The starting design is a 64-residue minibinder that lays its second strand along a strand of its target, pyridoxamine 5'-phosphate oxidase from Actinomycetes, and rests a helix across the adjoining sheet. All structures and changes in binding described here come from computation, not measurement.

Target sequence: MSIPVALSDLAATLERFGSGFLLTTAGERIKVVVVDPVVDGSTLRISDPGGGTRANLAANPVLTLTYAPLTPREHALIVDGTGRVEGSDVLVTPTGAVLHRPASHASGPVPEEGCGQDCRPVGPSNPA

Starting design: GRIRLEIELGDNPNEADVKVTYDDDVDEKRLWRIVAIVIYRSVPFMFKNFPSPELRRVVIDVRV

Predicted starting complex, target first:
């Protein structure tokens, strides 16, 4: 279930969440970095997300920010946008945002292939 | 179609690398929503539970 979030409401909406995950791409690979974006007018500023992230955005500016719900069974926030490297920082221009909740809930850790020790693999147990 | 995510924790405790492969019949817009969901549900848990980055790799298959 996805509920559109107006970009003018994004700043207020972000206050409902903790740290986010910044996703950037290089070919078939996604770099994921924990970030705490700060609203700066109509953009988000991410302080020093790392060289790999900056390199990815220099080659492909498309990015996604995703925020887990602070309370189970509540909505996650997914923000699409583009990024521009500025020194060590990244400036994000959001292009869309949604609040998302899986229709089939209770997706705790679900074992998947490739985890054979004390790891706790996670994935959708009931795809939408 | 099937989406496969191979998640590997990096040397930095706040960083992970994800390799995504998927069948040709998977809609790319739906793909990125599923990837985002898997990431926000998996990566915090993996960071908390797996301090040794060289041995921490998880493979997740999703059918859509």
């Amino acid at each position: 279930m996805s509920i559109p979030v107006a970009l003018s409401d994004l700043a207020a909406t972000l206050e409902r969440f903790g740290s986010g995950f910044l996703l950037t791409t290089a070919g078939e690979r996604i770099k994921v970095v924990v970030v705490d974006p700060v609203v700066d007018g109509s953009t988000l500023r991410i302080s020093d997300p790392g060289g790999g992230t900056r390199a990815n955005l220099a080659a492909n500016p498309v990015l996604t920010l995703t925020y887990a719900p602070l309370t189970p069974r509540e909505h996650a926030l997914i923000v699409d946008g583009t990024g521009r490297v500025e020194g060590s920082d990244v400036l994000v221009t959001p292009t869309g945002a949604v609040l998302h909740r899986p229709a089939s809930h209770a997706s705790g850790p679900v074992p998947e292939e490739g985890c054979g020790q004390d790891c706790r693999p996670v994935g959708p147990s009931n795809p939408a | 179609g099937r989406i496969r995510l191979e998640i590997e924790l990096g040397d930095n405790p706040n960083e992970a690398d994800v390799k995504v492969t998927y069948d040709d019949d998977v809609d790319e817009k739906r793909l990125w929503r599923i990837v985002a969901i898997v990431i926000y549900r998996s990566v915090p848990f993996m960071f908390k539970n797996f301090p040794s980055p060289e041995l921490r790799r998880v493979v997740i298959d999703v059918r859509v």

Binder Asn14, Ala16, Val18 and Val20 form backbone hydrogen bonds with target Val34, Val32, Ile30 and Glu28, respectively. The helix covers a largely nonpolar surface including target Phe21, Leu23 and Ile78, and the third strand reaches target Pro121 and Val122. Each candidate is built on and compared with the reference, the best design so far.

R41E reverses the charge of helix residue Arg41, which grazes target Pro102 and Ala106 to Gly108. The replacement is predicted to be harmless. In a shifted pose, glutamate merely brushes the same loop, suggesting that charge matters little here.

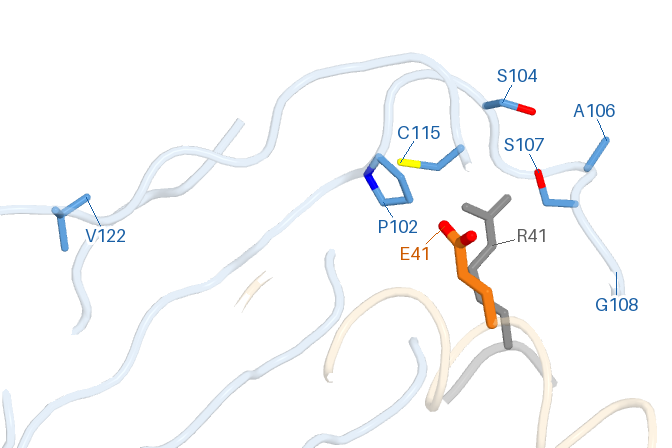
R41E beside target Pro102, Ser104 and Ser107, with the old side chain gray, the new one orange and target residues blue. Each close-up shows one of several predicted models, with close polar atoms joined by dashes; a bond that most other predictions lack is treated as absent in the text.

V43P puts proline in the helix, where Val43 leans against target Phe21. The modelled interface holds level. Proline finds no lasting partner, but the binder shifts and its Asp17 gains packing against target Lys31, which may compensate.

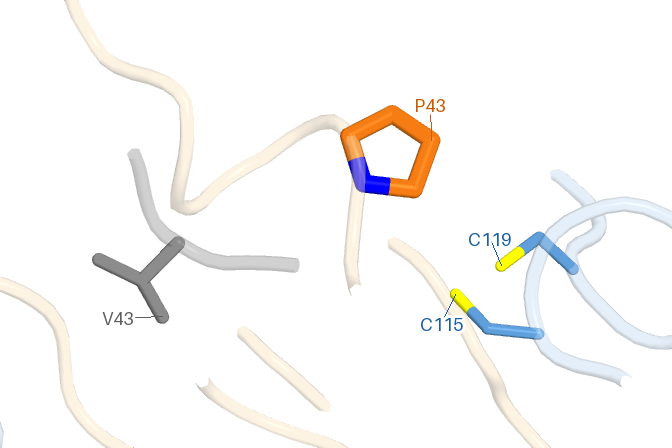
V43P with target Cys115 and Cys119, the old binder superimposed on the new pose.

N14L changes the loop asparagine that touches target Val34 and hydrogen-bonds to its backbone. The modelled interface deteriorates. Leucine keeps both interactions in a shifted pose, so the contacts do not explain the loss.

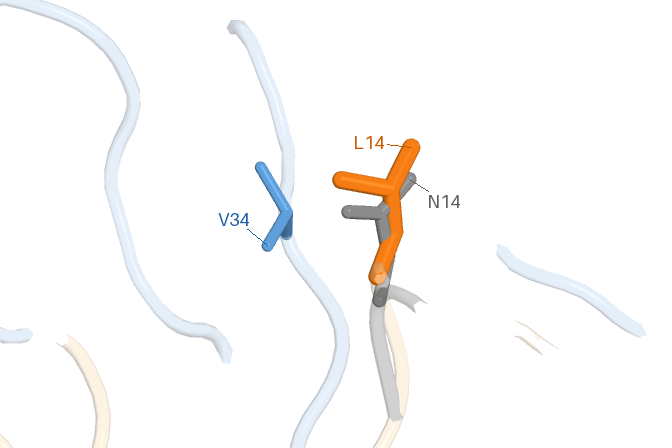
N14L beside target Val34.

N14D gives that same neighbor of target Val34 a negative charge with little change in shape. This is predicted to be harmful, and the binder cannot be placed reliably. Since both leucine and aspartate fall short, the loop may prefer asparagine's neutral, polar side chain.

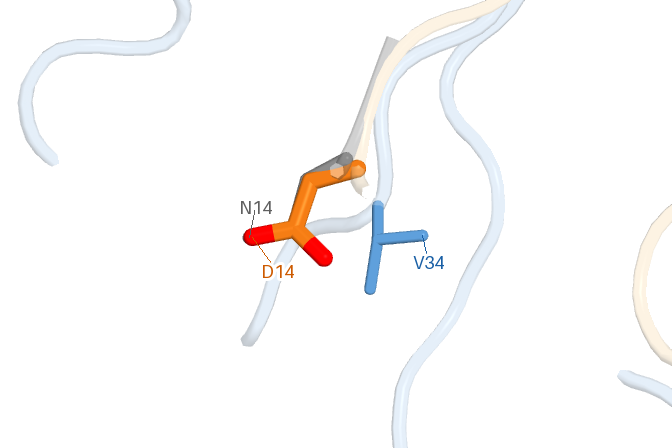
N14D beside target Val34.

I60G removes a third-strand side chain that rests on target Val122. Predicted binding is about the same. Glycine only skims target Arg120, while binder Val35 comes against target Ile30. The original contact seems dispensable.

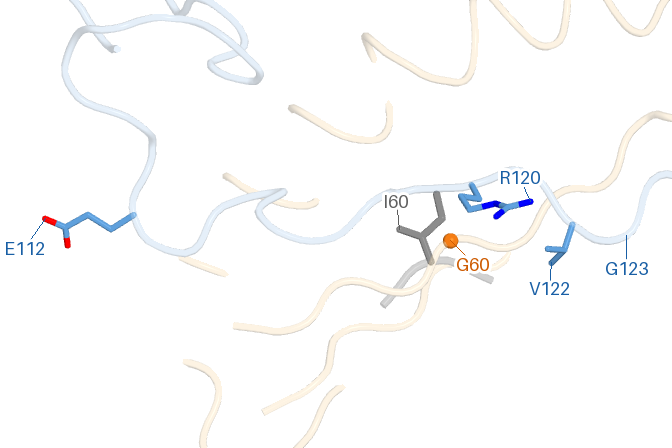
I60G near target Arg120 and Val122.

D17G removes the second-strand aspartate that forms a salt bridge with target Lys31. The modelled interface deteriorates sharply, leaving no dependable pose. Losing the charge pair may be responsible, and glycine's flexibility may also loosen the pairing strand.

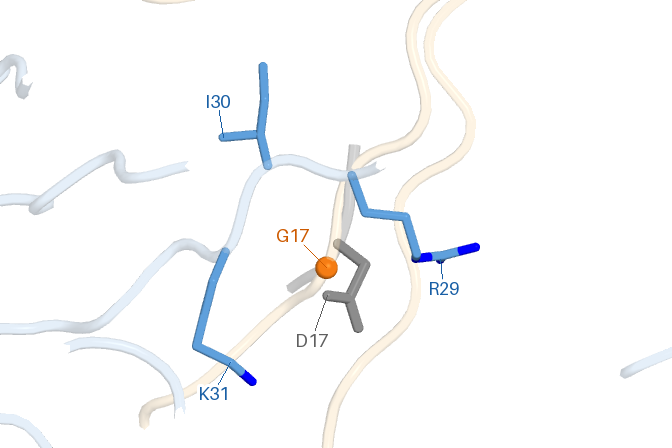
D17G with target Arg29, Ile30 and Lys31.

V18F enlarges the valine whose backbone pairs with target Ile30. It is predicted to be very harmful, and the binder's position becomes uncertain. Valine's branched shape suits a strand, whereas the larger ring probably crowds the junction between the proteins.

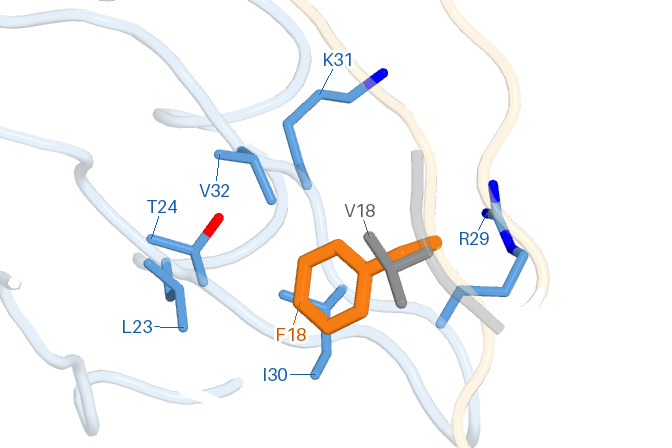
V18F superimposed on the reference pose, near target Leu23, Ile30 and Val32.

I39W introduces tryptophan where helix residue Ile39 nestles among target Phe21, Leu23 and Val32. A large deterioration of the modelled interface follows, with no trustworthy placement. This hydrophobic patch likely lacks room for a double ring.

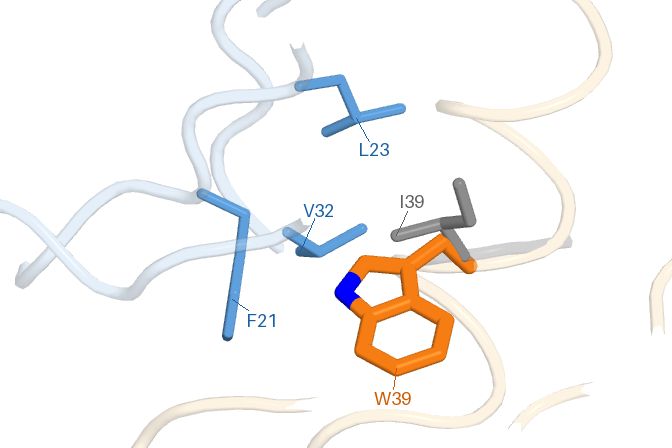
I39W among target Phe21, Leu23 and Val32.

R4M and Y40D come together. First-strand Arg4 has no stable target partner, while helix residue Tyr40 lies against target Ala68, Pro69 and Ala76. The pair is predicted to be very harmful and yields no reliable pose. Putting a charge against that nonpolar patch is a plausible cause, but the two effects cannot be separated.

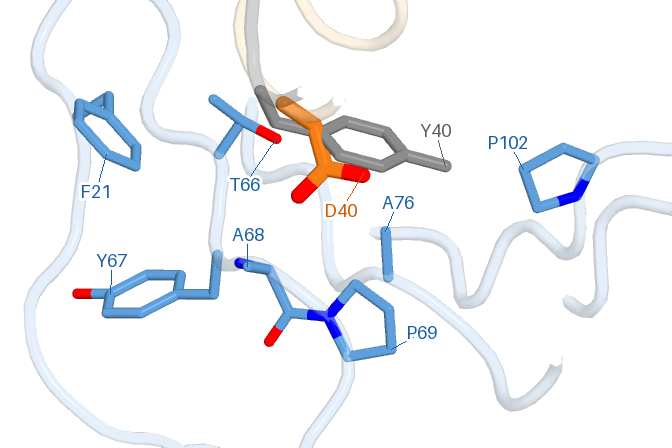
Y40D near target Ala68, Pro69 and Ala76.

F47I replaces the helix phenylalanine that contacts target Val34. The modelled interface deteriorates, and the binder's placement is unclear. Isoleucine is still hydrophobic, so its shorter reach or its branching near the backbone may be the difficulty.

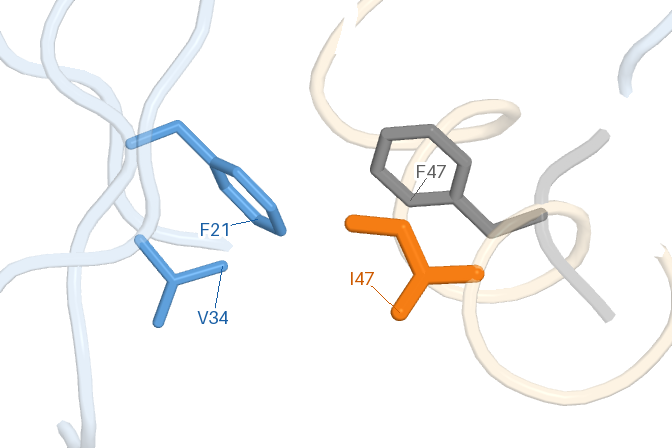
F47I with target Phe21 and Val34.

A36V adds two methyl groups to a helix alanine that touches target Ile78. The modelled interface improves greatly, and this candidate becomes the reference. Valine reaches target Thr64 and Thr66 as well as Ile78. As the pose adjusts, binder Trp32 hydrogen-bonds to target Thr64, and binder Asp17 and Val18 pack against target Lys31 and Ile30, respectively. Valine probably fills space that alanine leaves empty, helping both helix and strand to settle.

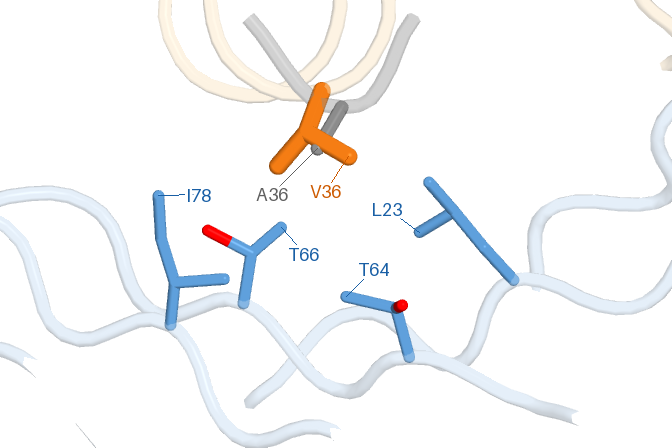
A36V among target Thr64, Thr66 and Ile78.

With Val36 in place, R57A shortens a third-strand arginine that has no consistent target contact. The change is predicted to be harmless, and the reference stays. Binder Ala57 and Val59 gain backbone hydrogen bonds to target Val122 and Arg120, respectively. However, binder Arg4 also approaches that arginine, and repulsion may offset the gains.

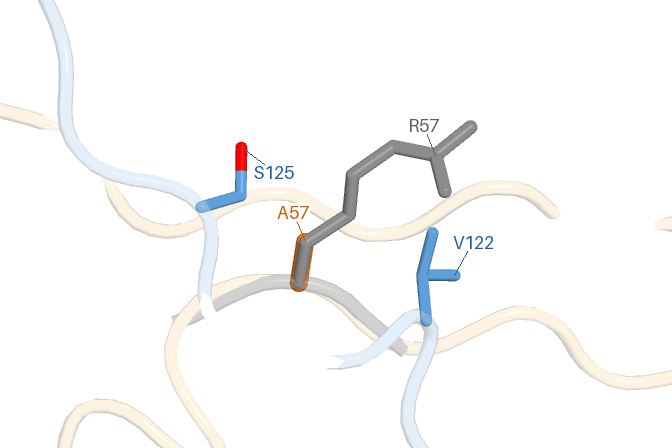
R57A near target Val122 and Ser125, the old binder superimposed on the new pose.

D24P replaces a loop aspartate that forms a salt bridge with target Arg120 but also sits near the like charge of target Asp118. It is predicted to be helpful and joins Val36 in the reference. Proline makes no persistent target contact. The shifted binder also loses the packing of its Glu15 against target Val33 and the salt bridge from its Lys19 to target Glu28. Relief of repulsion or a stiffer loop might outweigh these losses, though the contacts alone do not explain the gain.

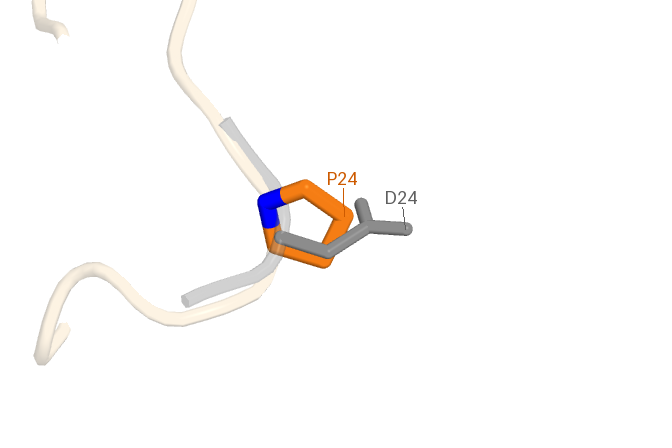
D24P, the old binder superimposed on the new pose, with no target residue near enough to draw.

Y40M exchanges a ring for a flexible chain. In the current reference, Tyr40 touches target Thr66, Pro69 and Ala76 and hydrogen-bonds to target His100. Predicted binding is essentially unchanged, so tyrosine stays. Methionine rests against target Thr66 and Ala68, while binder Ile39 and Val43 lose their packing against target Leu23 and Phe21, respectively. A sizeable nonpolar side chain apparently suffices here, even without the hydrogen bond.

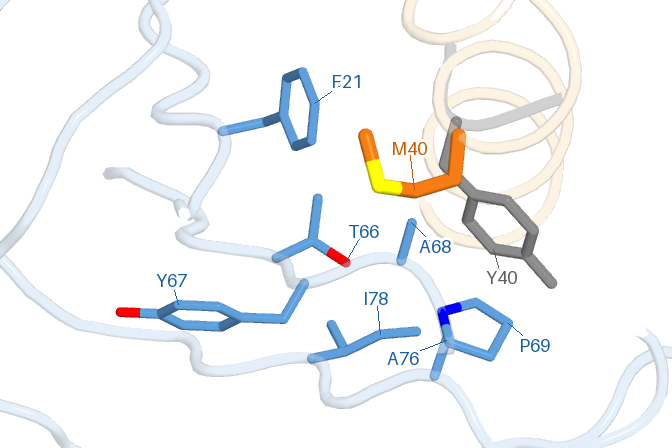
Y40M near target Thr66, Ala68 and Pro69.

I37A and F47M alter two helix residues: Ile37, which contacts target His100, and Phe47, now against target Phe21 and Val34. The modelled interface improves, and both replacements enter the reference. Ala37 only grazes target His100 and Pro102, and Met47 keeps the contact with target Val34. Binder Arg33 and Tyr40 now pack against target His100, and binder Glu15 regains target Val33. Alanine may make room for its neighbors, and unbranched methionine may fit where isoleucine does not, but neither can be credited alone.

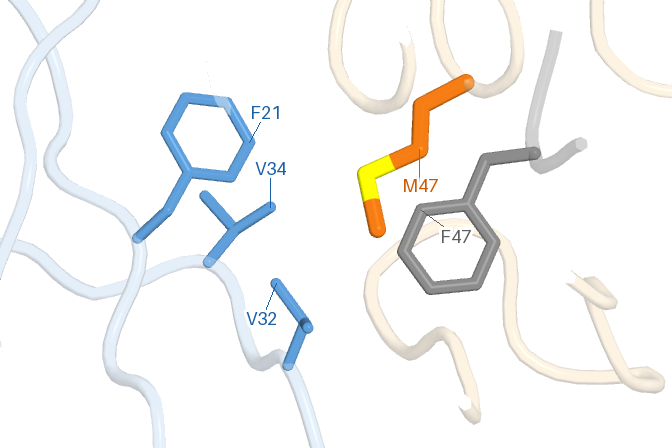
F47M with target Phe21, Val32 and Val34.

V59L lengthens a third-strand valine that has no regular contact with the target. The modelled interface neither improves nor deteriorates. Leucine finds no partner either, which probably explains the indifference, and valine is retained.

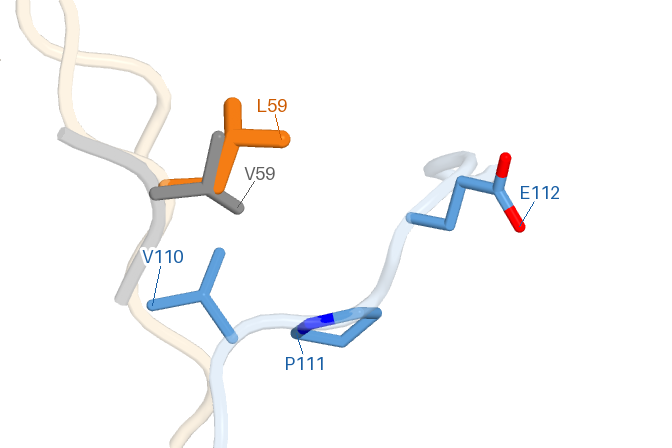
V59L with target Val110, Pro111 and Glu112.

D61I makes another unengaged third-strand residue, Asp61, hydrophobic. The replacement is predicted to be harmless but is not carried forward. Isoleucine also forms no lasting contact, so its nonpolar surface presumably goes unused.

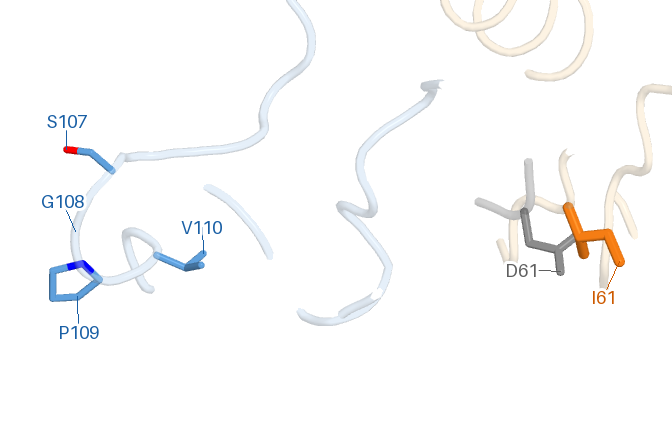
D61I with target Ser107, Pro109 and Val110.

The best design overall carries D24P, A36V, I37A and F47M. Its interface is modelled with confidence and is predicted to be greatly improved over the start.

Final design: GRIRLEIELGDNPNEADVKVTYDPDVDEKRLWRIVVAVIYRSVPFMMKNFPSPELRRVVIDVRV

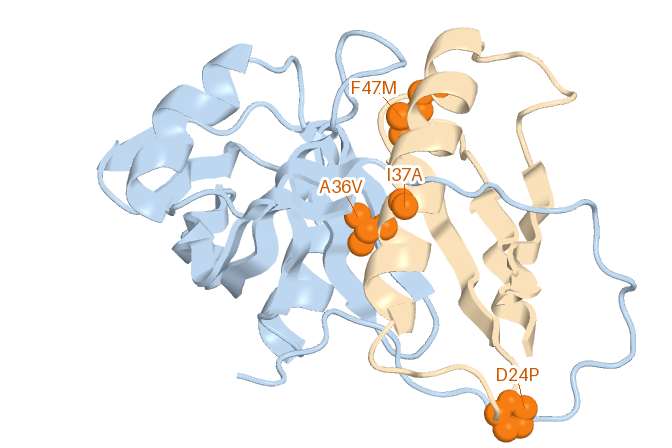
The final complex, with the target pale blue, the binder pale orange and side chains that differ from the start as orange spheres.

For this target, the predictions favor a binder that combines strand pairing with a closely fitted helix. Binder positions 14, 16, 18 and 20 supply the backbone hydrogen bonds. Along this stretch, the preferred side chains are asparagine at 14, aspartate at 17 opposite target Lys31, and a compact valine at 18.

On the helix, the clearest predicted gain comes from valine at 36, against target Thr64, Thr66 and Ile78. Binder Trp32 spans target Leu23, Thr25, Ile30 and Thr64. Position 39 suits a medium aliphatic side chain such as isoleucine, and 40 accepts tyrosine or methionine. Alanine at 37 and methionine at 47 are favored as a pair. Elsewhere, proline is favored at loop position 24, while the replacements tried at 41, 43 and along the third strand make little difference.

The predictions argue against large rings at 18 and 39, glycine at 17, leucine or aspartate at 14, isoleucine at 47 and, less certainly, aspartate at 40. Added hydrophobic bulk appears to help only where the target has room to receive it.